Biochemist: The target is a MOSC domain-containing protein from Bradymonadales, and the binder is a 71-residue minibinder.
Target sequence: MSEHWQGTLQQIWICAERGGTPAATEQAQAVAGTGLRGDRYFSPSLQRDPARQVTLIASEVLDEVALHHKIDLRDGRHRRQLVVNGVPLNDLVGQEFLVGSVRLKGVELCEPCSRMARLSGEKNAIKAFVHRGGLNAEILIGGDLSPGTTILPVPPLQGRLPL
Starting binder sequence: QLEGITDRELDEFLRDFYRENPKGSEAGLERLDQYIDAWNAGGDDDDDYDDDDDDRRSRRRRRRRRRRRRR

Predicted complex (target, then binder):
């Protein structure tokens, strides 16, 4: 795991209705244990499974798939919530990281499935996104999110041992 | 030989594939291609989806609780 990466939150996508059209937003509220307020995965009355609170995908993957596979999902049809740049998502399974004041923990890869392929309108999206479909994460500490927010690893020694 | 498979059958294969082939072995990738081809060739697709991404799987796990068998 690289200790010296720094990334950026580029986009936030919220889908208010099951199966609906994702919409980009200029801010969202992450709620610990639950999800992003206003998204169909948000459950204000129940703690959600750690793997079903927030999803992330790398902008670099979206760009490469558009160029190489001719599958352009950058309009939100990837159906993930946080589009990030410079973040080694696959290495963050089991790891904590910061999106501004929000603290997340990677739980498992968000691998492509038949539903993602159908809702995106791209039958071949599964092959294009194998092992790079993003990350499912738990929200440990909530807060406000906005595009442009810096994303950082949790420091190994100096930052992980609060006095 | 595979003939037309449903969304459910593909997703069951994918779950095993992702767990067992994290590096993408040549044999695993060939099997993936076979399943995807069969899924794509399955005629008009069954529009029988339940959730966006994985939300439906959470409901299925709640249905499968086995607490009664021990008590």
């Amino acid at each position: 795991m690289s200790e010296h990466w720094q990334g950026t939150l580029q986009q936030i996508w919220i889908c208010a209705e099951r199966g609906g059209t994702p919409a980009a937003t200029e801010q969202a509220q992450a709620v610990a244990g639950t999800g992003l307020r206003g998204d169909r995965y948000f459950s204000p009355s129940l703690q959600r499974d750690p793997a079903r609170q927030v999803t992330l995908i790398a902008s670099e993957v979206l760009d490469e798939v558009a160029l190489h596979h001719k599958i352009d999902l950058r309009d939100g049809r990837h159906r993930r919530q946080l589009v990030v740049n410079g973040v080694p998502l696959n290495d963050l399974v089991g790891q904590e990281f910061l999106v501004g004041s929000v603290r997340l923990k990677g739980v498992e890869l968000c691998e492509p499935c038949s539903r993602m392929a159908r809702l995106s309108g791209e039958k071949n999206a599964i092959k294009a996104f194998v092992h790079r479909g993003g990350l499912n994460a738990e929200i440990l500490i909530g807060g406000d999110l906005s595009p442009g927010t810096t994303i950082l690893p949790v420091p190994p020694l100096q930052g992980r041992l609060p006095l | 030989q595979l003939e037309g498979i449903t969304d459910r059958e593909l997703d069951e294969f994918l779950r095993d594939f992702y767990r067992e082939n994290p590096k993408g072995s040549e044999a695993g990738l060939e099997r993936l291609d076979q399943y995807i081809d069969a899924w794509n060739a399955g005629g008009d697709d069954d529009d029988d989806y339940d959730d966006d991404d994985d939300d439906r799987r959470s409901r299925r796990r709640r249905r499968r609780r086995r607490r009664r068998r021990r008590r």

Structural biologist: Structures and effects alike are computed, not measured: each effect we discuss rests on how a structure prediction model scores the interface.

Biochemist: Trial 1 is Trp39Tyr, in the binder's second helix. Trp39 lies against the target's Ser114, Ala117, Arg118 and Lys123. What does the substitution do?

Structural biologist: It ranks worse, so the starting design remains the best design so far. Tyr39 forms a hydrogen bond to Arg118 but loses the broad packing, and binder Asp45 no longer packs on Arg118. The likely reason is size: tyrosine's smaller ring covers less of this patch.

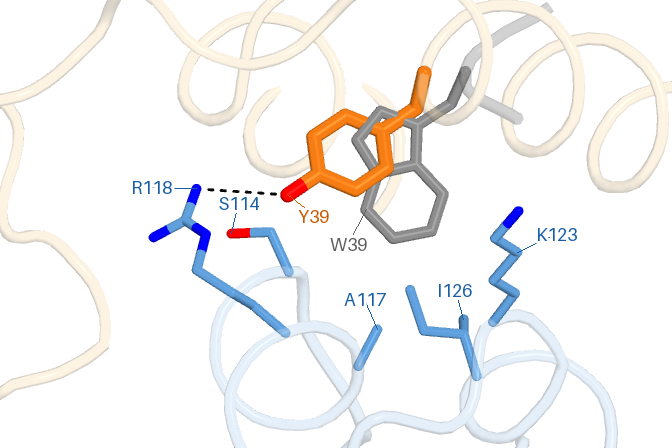
Trp39Tyr in close-up, with the old side chain in gray, the new one in orange, and target residues Ser114, Ala117, Arg118, Lys123 and Ile126 in blue. Here and below, any dashes link polar atoms that lie close in one sampled model; only those that persist from model to model count as bonds in the text.

Biochemist: Trial 2 combines Leu32Lys/Asp46Phe/Ser58Arg/Arg59Tyr. Leu32, in helix 2, only grazes the target's Val130. Asp46, in the following loop, and Ser58 and Arg59, in helix 3, have no steady contact.

Structural biologist: The set is predicted to impair binding badly and is not kept. Lys32 now packs on Val130 and Phe46 on Arg118, while positions 58 and 59 still touch nothing. The binder also shifts: Asp33 loses its salt bridge with Lys127, which Asp37 picks up, and Asp45 loses its salt bridge with Arg118. That lost charge pairing may contribute, but the four substitutions can't be separated.

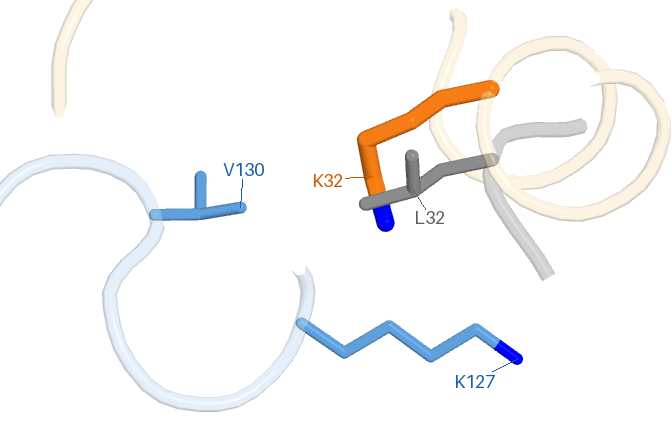
Leu32Lys in close-up, with target residues Lys127 and Val130.

Biochemist: Trial 3 is Gly24Pro, in the loop between helices 1 and 2. Gly24 makes only slight contact with the target's His131.

Structural biologist: This one comes out ahead in the prediction, and Gly24Pro is carried forward into the best design so far. Pro24 packs on His131. Proline probably helps by offering nonpolar surface that glycine, with no side chain, lacks.

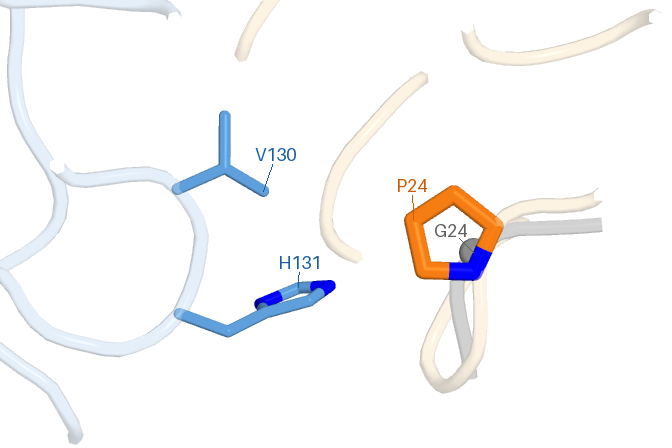
Gly24Pro in close-up, with target residues Val130 and His131.

Biochemist: Trial 4 builds on that design with Asp7Pro/Phe17Leu/Asp50Gln/Asp52Arg. In helix 1, Asp7 packs on Ser114 and Arg118 and forms a salt bridge with Arg118, while Phe17 brushes Val130. In the long acidic loop, Asp50 has a salt bridge with Arg115, and Asp52 lies near Arg40 and Arg115.

Structural biologist: Together they rank worse, and the best design so far stands. Pro7 and Gln50 keep only glancing contacts, and Leu17 and Arg52 have none that last. Leu14 gains packing on Cys113 and Pro24 on Val130, but Tyr18 and Asn21 lose their contacts with His131. One plausible factor is charge, since neutral Gln50 cannot form a salt bridge with Arg115.

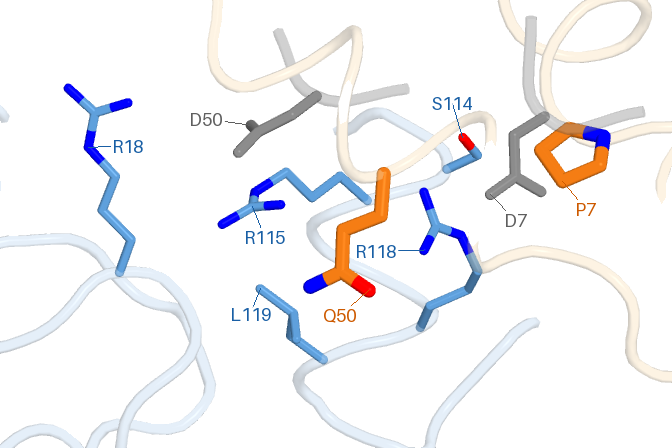
Asp50Gln and Asp7Pro in close-up, with target residues Arg18, Ser114, Arg115, Arg118 and Leu119.

Biochemist: Trial 5 is Leu10Phe/Asp11Met/Asn21Gln/Asp51Gly. Leu10, in helix 1, skims Ser114 and Ile126. Asp11, one residue on, packs on Ser114 and hydrogen-bonds to both its side chain and its backbone. Asn21, in the loop after that helix, gives a backbone hydrogen bond to His131, and Asp51 sits lightly by Cys113 and Arg115.

Structural biologist: The set falls far behind in the prediction and is dropped. The model no longer places the binder reliably, so there are no new contacts to interpret. Methionine cannot replace Asp11's hydrogen bonds, which may matter, but the blame can't be assigned.

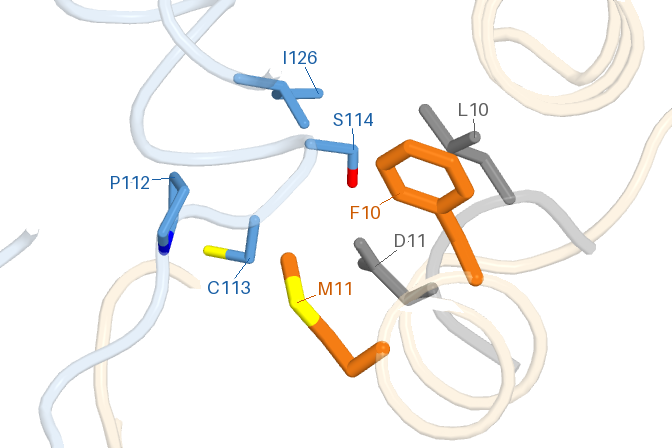
Asp11Met and Leu10Phe in close-up, with the variant laid onto the earlier design's pose and target residues Pro112, Cys113, Ser114 and Ile126.

Biochemist: Trial 6 is Asp7Glu/Asp33Phe/Asp44Ile/Asp50Asn. Asp7 and Asp50 pair with Arg118 and Arg115 as before. Asp33, in helix 2, packs on Lys127 and forms a salt bridge with it. Asp44, in the next loop, just reaches Arg118.

Structural biologist: The combination ranks worse and isn't adopted. Glu7 keeps the salt bridge but packs only on Ser114. Phe33 still packs on Lys127 without pairing with it, though Asp37 takes over that salt bridge. Asn50 hardly meets Arg115, and Ile44 has no stable contact. Tyr18 also loses packing on Val130 and His131. Replacing acids beside basic residues with neutral side chains is a likely cost, shared among several positions.

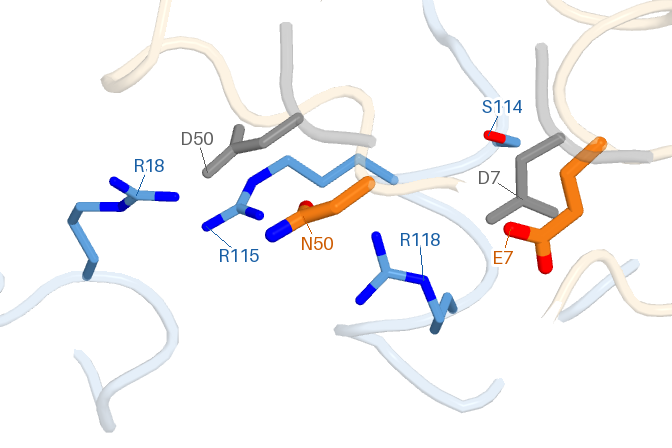
Asp7Glu and Asp50Asn in close-up, with target residues Arg18, Ser114, Arg115 and Arg118.

Biochemist: Trial 7 is Tyr18Asp/Asp33Glu/Ile36Lys/Asp52Glu. Tyr18, in helix 1, packs on Glu111, Pro112, Val130 and His131 and hydrogen-bonds to the backbone of Pro112. Ile36, in helix 2, packs on Ile126 and Lys127. Asp33 pairs with Lys127, and Asp52 is marginal.

Structural biologist: Binding is predicted to be heavily impaired, so none of these is kept. The placement is too uncertain to read contacts from. Asp18 would put a negative charge near Glu111, and Lys36 a positive one near Lys127; either could hurt, but the trial doesn't isolate them.

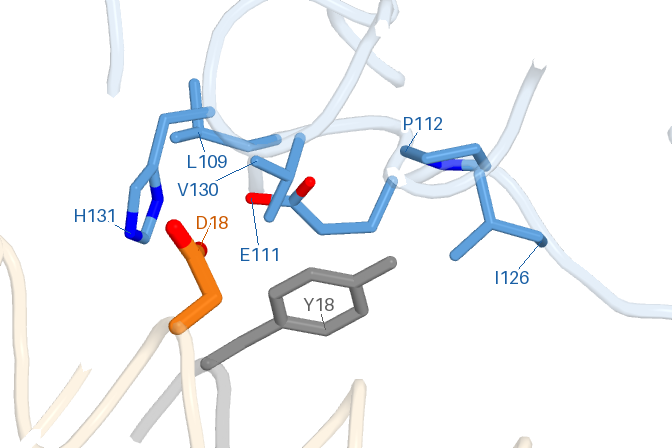
Tyr18Asp in close-up, with target residues Leu109, Glu111, Pro112, Ile126, Val130 and His131.

Biochemist: Trial 8 is Leu32Asp. In the best design so far, Leu32 packs on Lys127.

Structural biologist: It ranks far worse, and Leu32 stays. Again the model gives no dependable placement. Because this substitution stands alone, the loss belongs to it. Aspartate could in principle attract Lys127, so the likelier problem is the loss of leucine's nonpolar bulk.

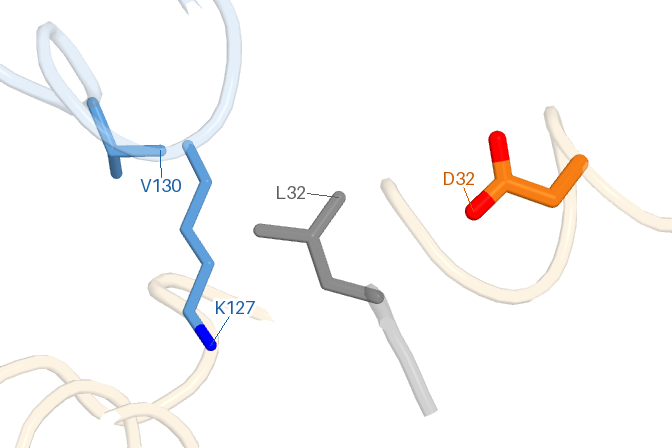
Leu32Asp in close-up, with the variant laid onto the earlier design's pose and target residues Lys127 and Val130.

Biochemist: Trial 9 is Asp11Asn/Asp33Glu/Asp45Ser/Asp53Asn. Asp11 holds Ser114 and Asp33 holds Lys127. The loop residues Asp45 and Asp53 lightly touch Arg118 and Arg52.

Structural biologist: The prediction barely moves, so the best design so far is unchanged. Asn11 keeps both hydrogen bonds to Ser114 but not the packing, and Glu33 keeps its packing and salt bridge. Ser45 packs on Arg118, Asn53 loses its slight contact, and Asp7 gains a hydrogen bond to Ser114. The new side chains at 11 and 33 probably pass because they preserve the key polar interactions.

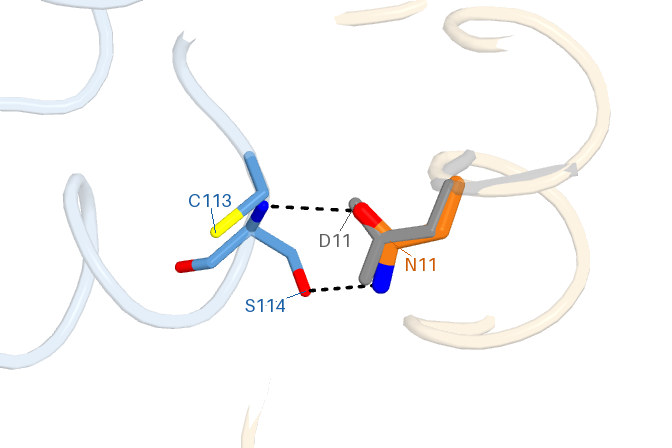
Asp11Asn in close-up, with target residues Cys113 and Ser114.

Biochemist: Trial 10 is Asp7Ile/Pro22Gly/Asp45Asn/Asp50Tyr. Asp7 and Asp50 have their arginine salt bridges, Pro22 borders His131 in the loop after helix 1, and Asp45 is close to Arg118.

Structural biologist: This set ranks far worse and is left behind. Ile7 packs only on Ser114, Tyr50 packs on Arg115 without a salt bridge, and Asn45 loses touch. Gly22 gains a backbone hydrogen bond to His131, just as Asn21 loses its own. Asp11 also stops packing on Ser114. Two lost salt bridges are a reasonable suspicion, but not a proven cause.

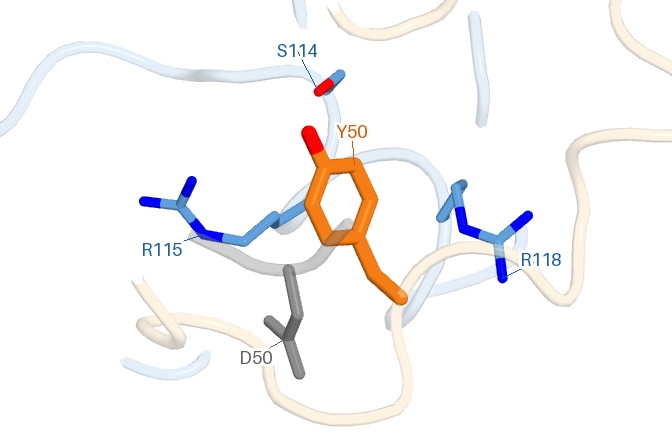
Asp50Tyr in close-up, with the old binder laid onto the new pose and target residues Ser114, Arg115 and Arg118.

Biochemist: Trial 11 is Tyr18Ser, replacing the residue that packs on Glu111, Pro112, Val130 and His131 and bonds to the backbone of Pro112.

Structural biologist: It comes out far behind, and Tyr18 is retained. Ser18 hydrogen-bonds to the backbone of Leu109 and packs only on Glu111. The binder shifts, costing Leu14 its packing on Ile126 and Trp39 its packing on Ala117. Serine is probably too small to fill the space of tyrosine's aromatic ring.

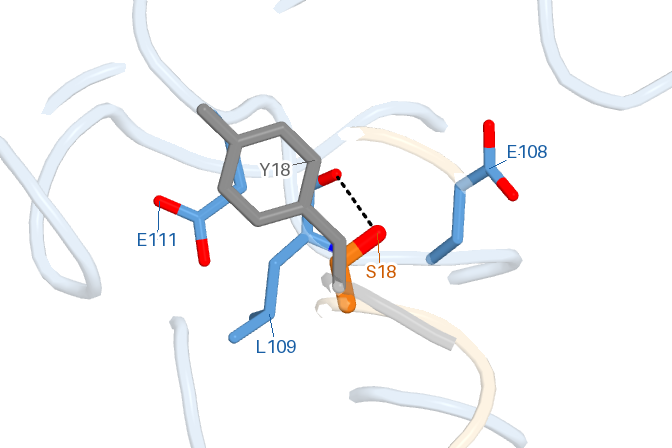
Tyr18Ser in close-up, with the old binder laid onto the new pose and target residues Glu108, Leu109 and Glu111.

Biochemist: Trial 12 is Leu10Met/Asp11Trp/Phe17Tyr/Asp54Tyr. Asp11 is the residue bonded to Ser114. Leu10 and Phe17 make light contacts in helix 1, and Asp54, in the acidic loop, is near Arg40.

Structural biologist: Predicted binding drops sharply, and the set is rejected. No trustworthy interface remains to examine. Bulky Trp11 cannot supply aspartate's pair of hydrogen bonds to Ser114, a possible cause among four.

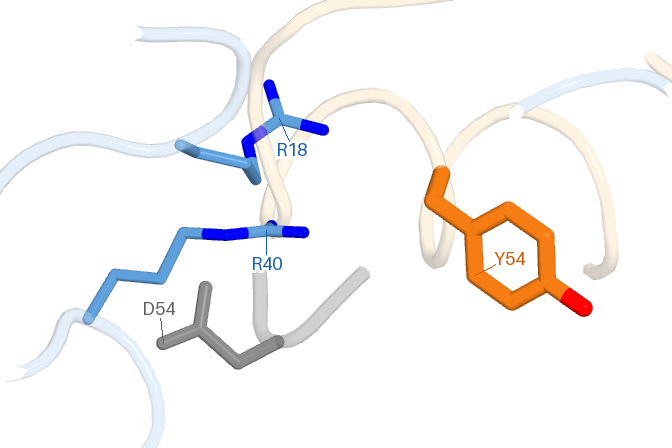
Asp54Tyr in close-up, with the variant laid onto the earlier design's pose and target residues Arg18 and Arg40.

Biochemist: Trial 13 is Leu14Phe/Leu32Lys/Ile36Trp/Asp50Phe. Leu14, in helix 1, packs on Ile126. Leu32 and Ile36 cover Lys127 from helix 2, with Ile36 also on Ile126. Asp50 pairs with Arg115.

Structural biologist: These rank far worse together, so the best design so far holds. The computed placement is unreliable, and the contacts can't say which substitution matters most. Lys32 would bring like charge toward Lys127, which may be part of it.

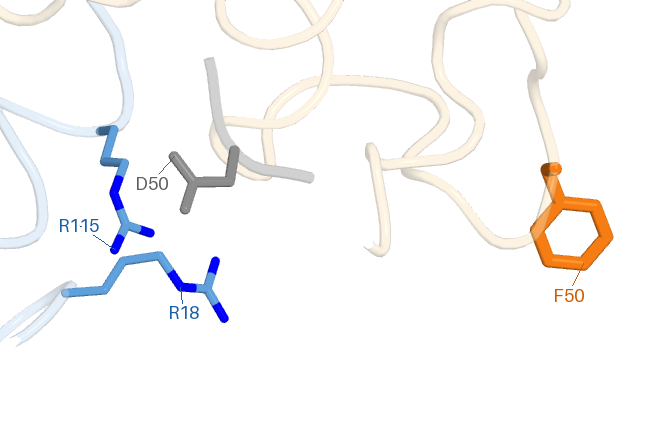
Asp50Phe in close-up, with the variant laid onto the earlier design's pose and target residues Arg18 and Arg115.

Biochemist: Trial 14 is Arg64Tyr, in the arginine-rich third helix. Arg64 has no lasting contact with the target.

Structural biologist: It is predicted to leave binding about where it was, and it is not carried forward. Tyr64 doesn't engage the target either. Elsewhere, Asp53 gains a salt bridge with Arg79 and packing on Leu119, and Asp54 gains a backbone hydrogen bond to Tyr41. Why those gains bring no advantage isn't clear from the contacts.

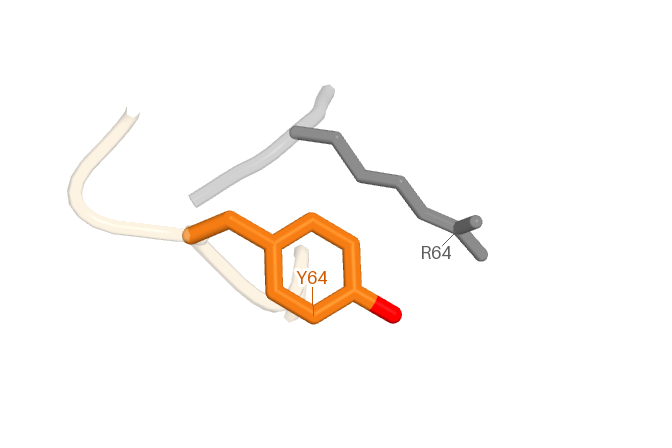
Arg64Tyr in close-up, with the old binder laid onto the new pose and no target residue near enough to be drawn.

Biochemist: Trial 15 is Tyr18Met/Leu32Gln/Trp39Thr/Asp51Arg. Tyr18 covers the Glu111, Pro112, Val130 and His131 patch, Leu32 packs on Lys127, and Trp39 now reaches Ile126 as well as its original partners. Asp51 only skirts Cys113 and Arg115.

Structural biologist: The set is far behind, and nothing from it is kept. The binder isn't placed with confidence. Losing both large aromatic side chains is a likely contributor, though Arg51 would also put like charge near Arg115.

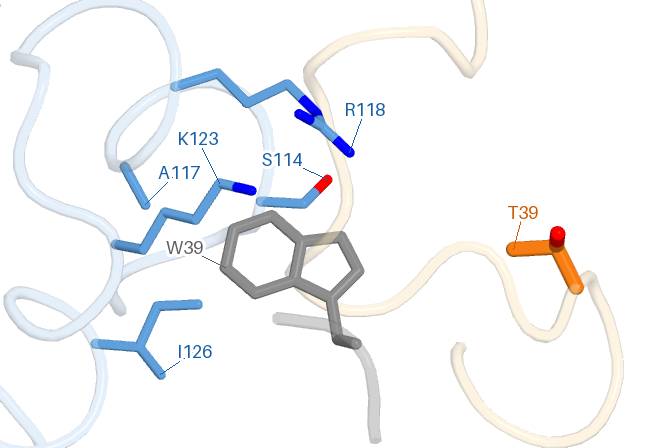
Trp39Thr in close-up, with the variant laid onto the earlier design's pose and target residues Ser114, Ala117, Arg118, Lys123 and Ile126.

Biochemist: Trial 16 takes Asp7Ile by itself. Asp7 still packs on Ser114 and Arg118 and pairs with Arg118.

Structural biologist: It ranks far worse, so Asp7 stays for now. Ile7 packs on Arg118 only. Leu14 gains Cys113, Phe17 gains Val130 and Leu29 gains Lys127, yet these don't rescue the prediction. A greasy side chain is probably a poor match for charged Arg118 and polar Ser114. Alone, this substitution is enough for a large loss, which helps explain trial 10.

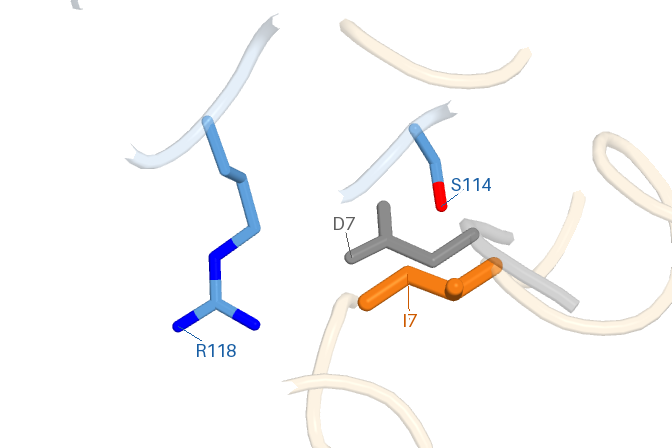
Asp7Ile in close-up, with target residues Ser114 and Arg118.

Biochemist: Trial 17 is Asp7Ser/Asn40Ala/Asp51Pro/Asp55Pro. Asp7 has its Arg118 salt bridge, Asn40 packs on Lys123 from helix 2, Asp51 touches Cys113 and Arg115 weakly, and Asp55, in helix 3, has no steady contact.

Structural biologist: The set is predicted to improve binding, and all four substitutions are carried forward. Ser7 and Ala40 make only faint contact, Pro51 packs on Arg115, and Pro55 touches nothing. Leu14 now packs on Cys113 and Ile36 on Lys123, and Asp37 forms a salt bridge with Lys123, while Pro24 stops packing on His131. Pro51's nonpolar surface against Arg115 may help, but credit belongs to the group. The result also shows that losing Asp7's salt bridge need not sink a design.

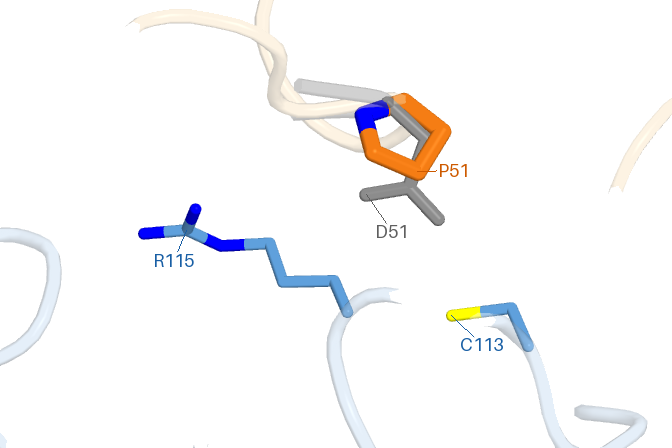
Asp51Pro in close-up, with target residues Cys113 and Arg115.

Biochemist: Trial 18 is Arg60Ala, in helix 3, where Arg60 has no steady contact.

Structural biologist: The ranking is essentially level, and the best design so far keeps Arg60. Ala60 makes no contact either, so a small effect is unsurprising.

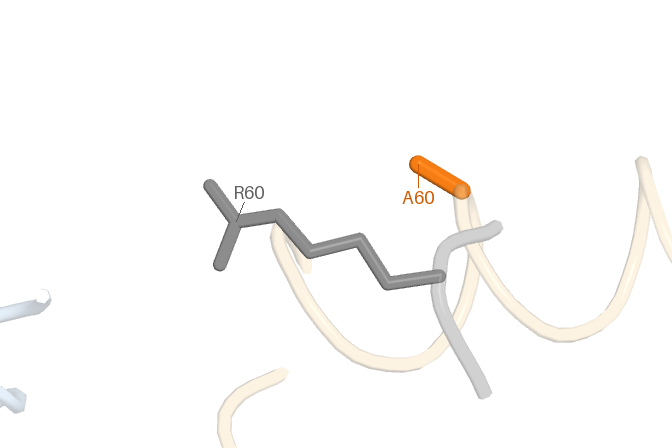
Arg60Ala in close-up, with the old binder laid onto the new pose and no target residue near enough to be drawn.

Biochemist: Trial 19 is Glu30Ala. Glu30 is in helix 2 but has no steady contact with the target.

Structural biologist: No real change is predicted, and Glu30 is retained. Ala30 is equally uninvolved, which probably explains the flat result.

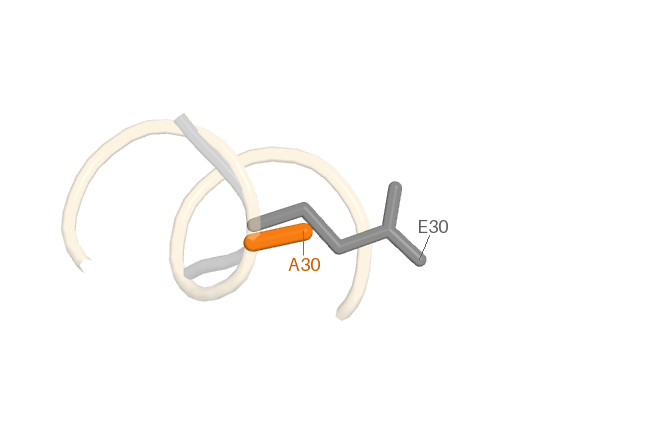
Glu30Ala in close-up, with no target residue near enough to be drawn.

Biochemist: Which design finishes as the overall best?

Structural biologist: The one from trial 17, which carries Asp7Ser, Gly24Pro, Asn40Ala, Asp51Pro and Asp55Pro. It ranks far better than the start, with a confidently predicted interface.
Final binder sequence: QLEGITSRELDEFLRDFYRENPKPSEAGLERLDQYIDAWAAGGDDDDDYDPDDDPRRSRRRRRRRRRRRRR

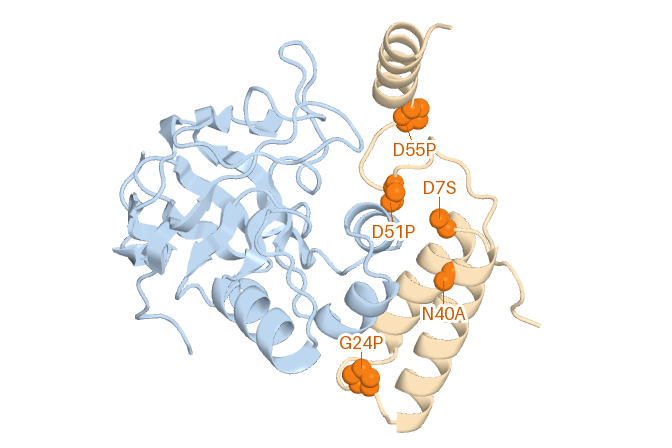
The whole final complex, with the target in pale blue, the binder in pale orange, and the side chains that differ from the start as orange spheres.

Biochemist: What does this target want from a binder?

Structural biologist: The predictions favor large aromatics at two positions. Tyr18 covers Glu111, Pro112, Val130 and His131, and serine alone there is very costly. Trp39 covers Ser114, Ala117, Arg118 and Lys123, and even tyrosine falls short.

Between them, nonpolar side chains suit Leu14, Leu32 and Ile36, around Cys113, Ile126 and the lysines. Aspartate alone at 32 is badly predicted. Lysine and glutamine there, and the changes at 14 and 36, appear only in losing sets, so their own effects are unknown.

Polar and acidic residues complete the surface. Position 11 needs a side chain that can hydrogen-bond to Ser114, and asparagine seems to serve as well as aspartate. Position 33 favors an acid facing Lys127; glutamate passes in one set and fails in another. Asp50 pairs with Arg18 and Arg115 in the final model, and every set that replaces it ranks worse, though it is never tested alone. At position 7, avoid isoleucine; serine is tolerated within the winning set.

In the loops, proline is favored at 24 on its own evidence, and at 51 only as part of a group. Positions 30, 60 and 64 look permissive. Further positive charge near the target's arginines and lysines is best avoided as a precaution, since no trial isolates that effect.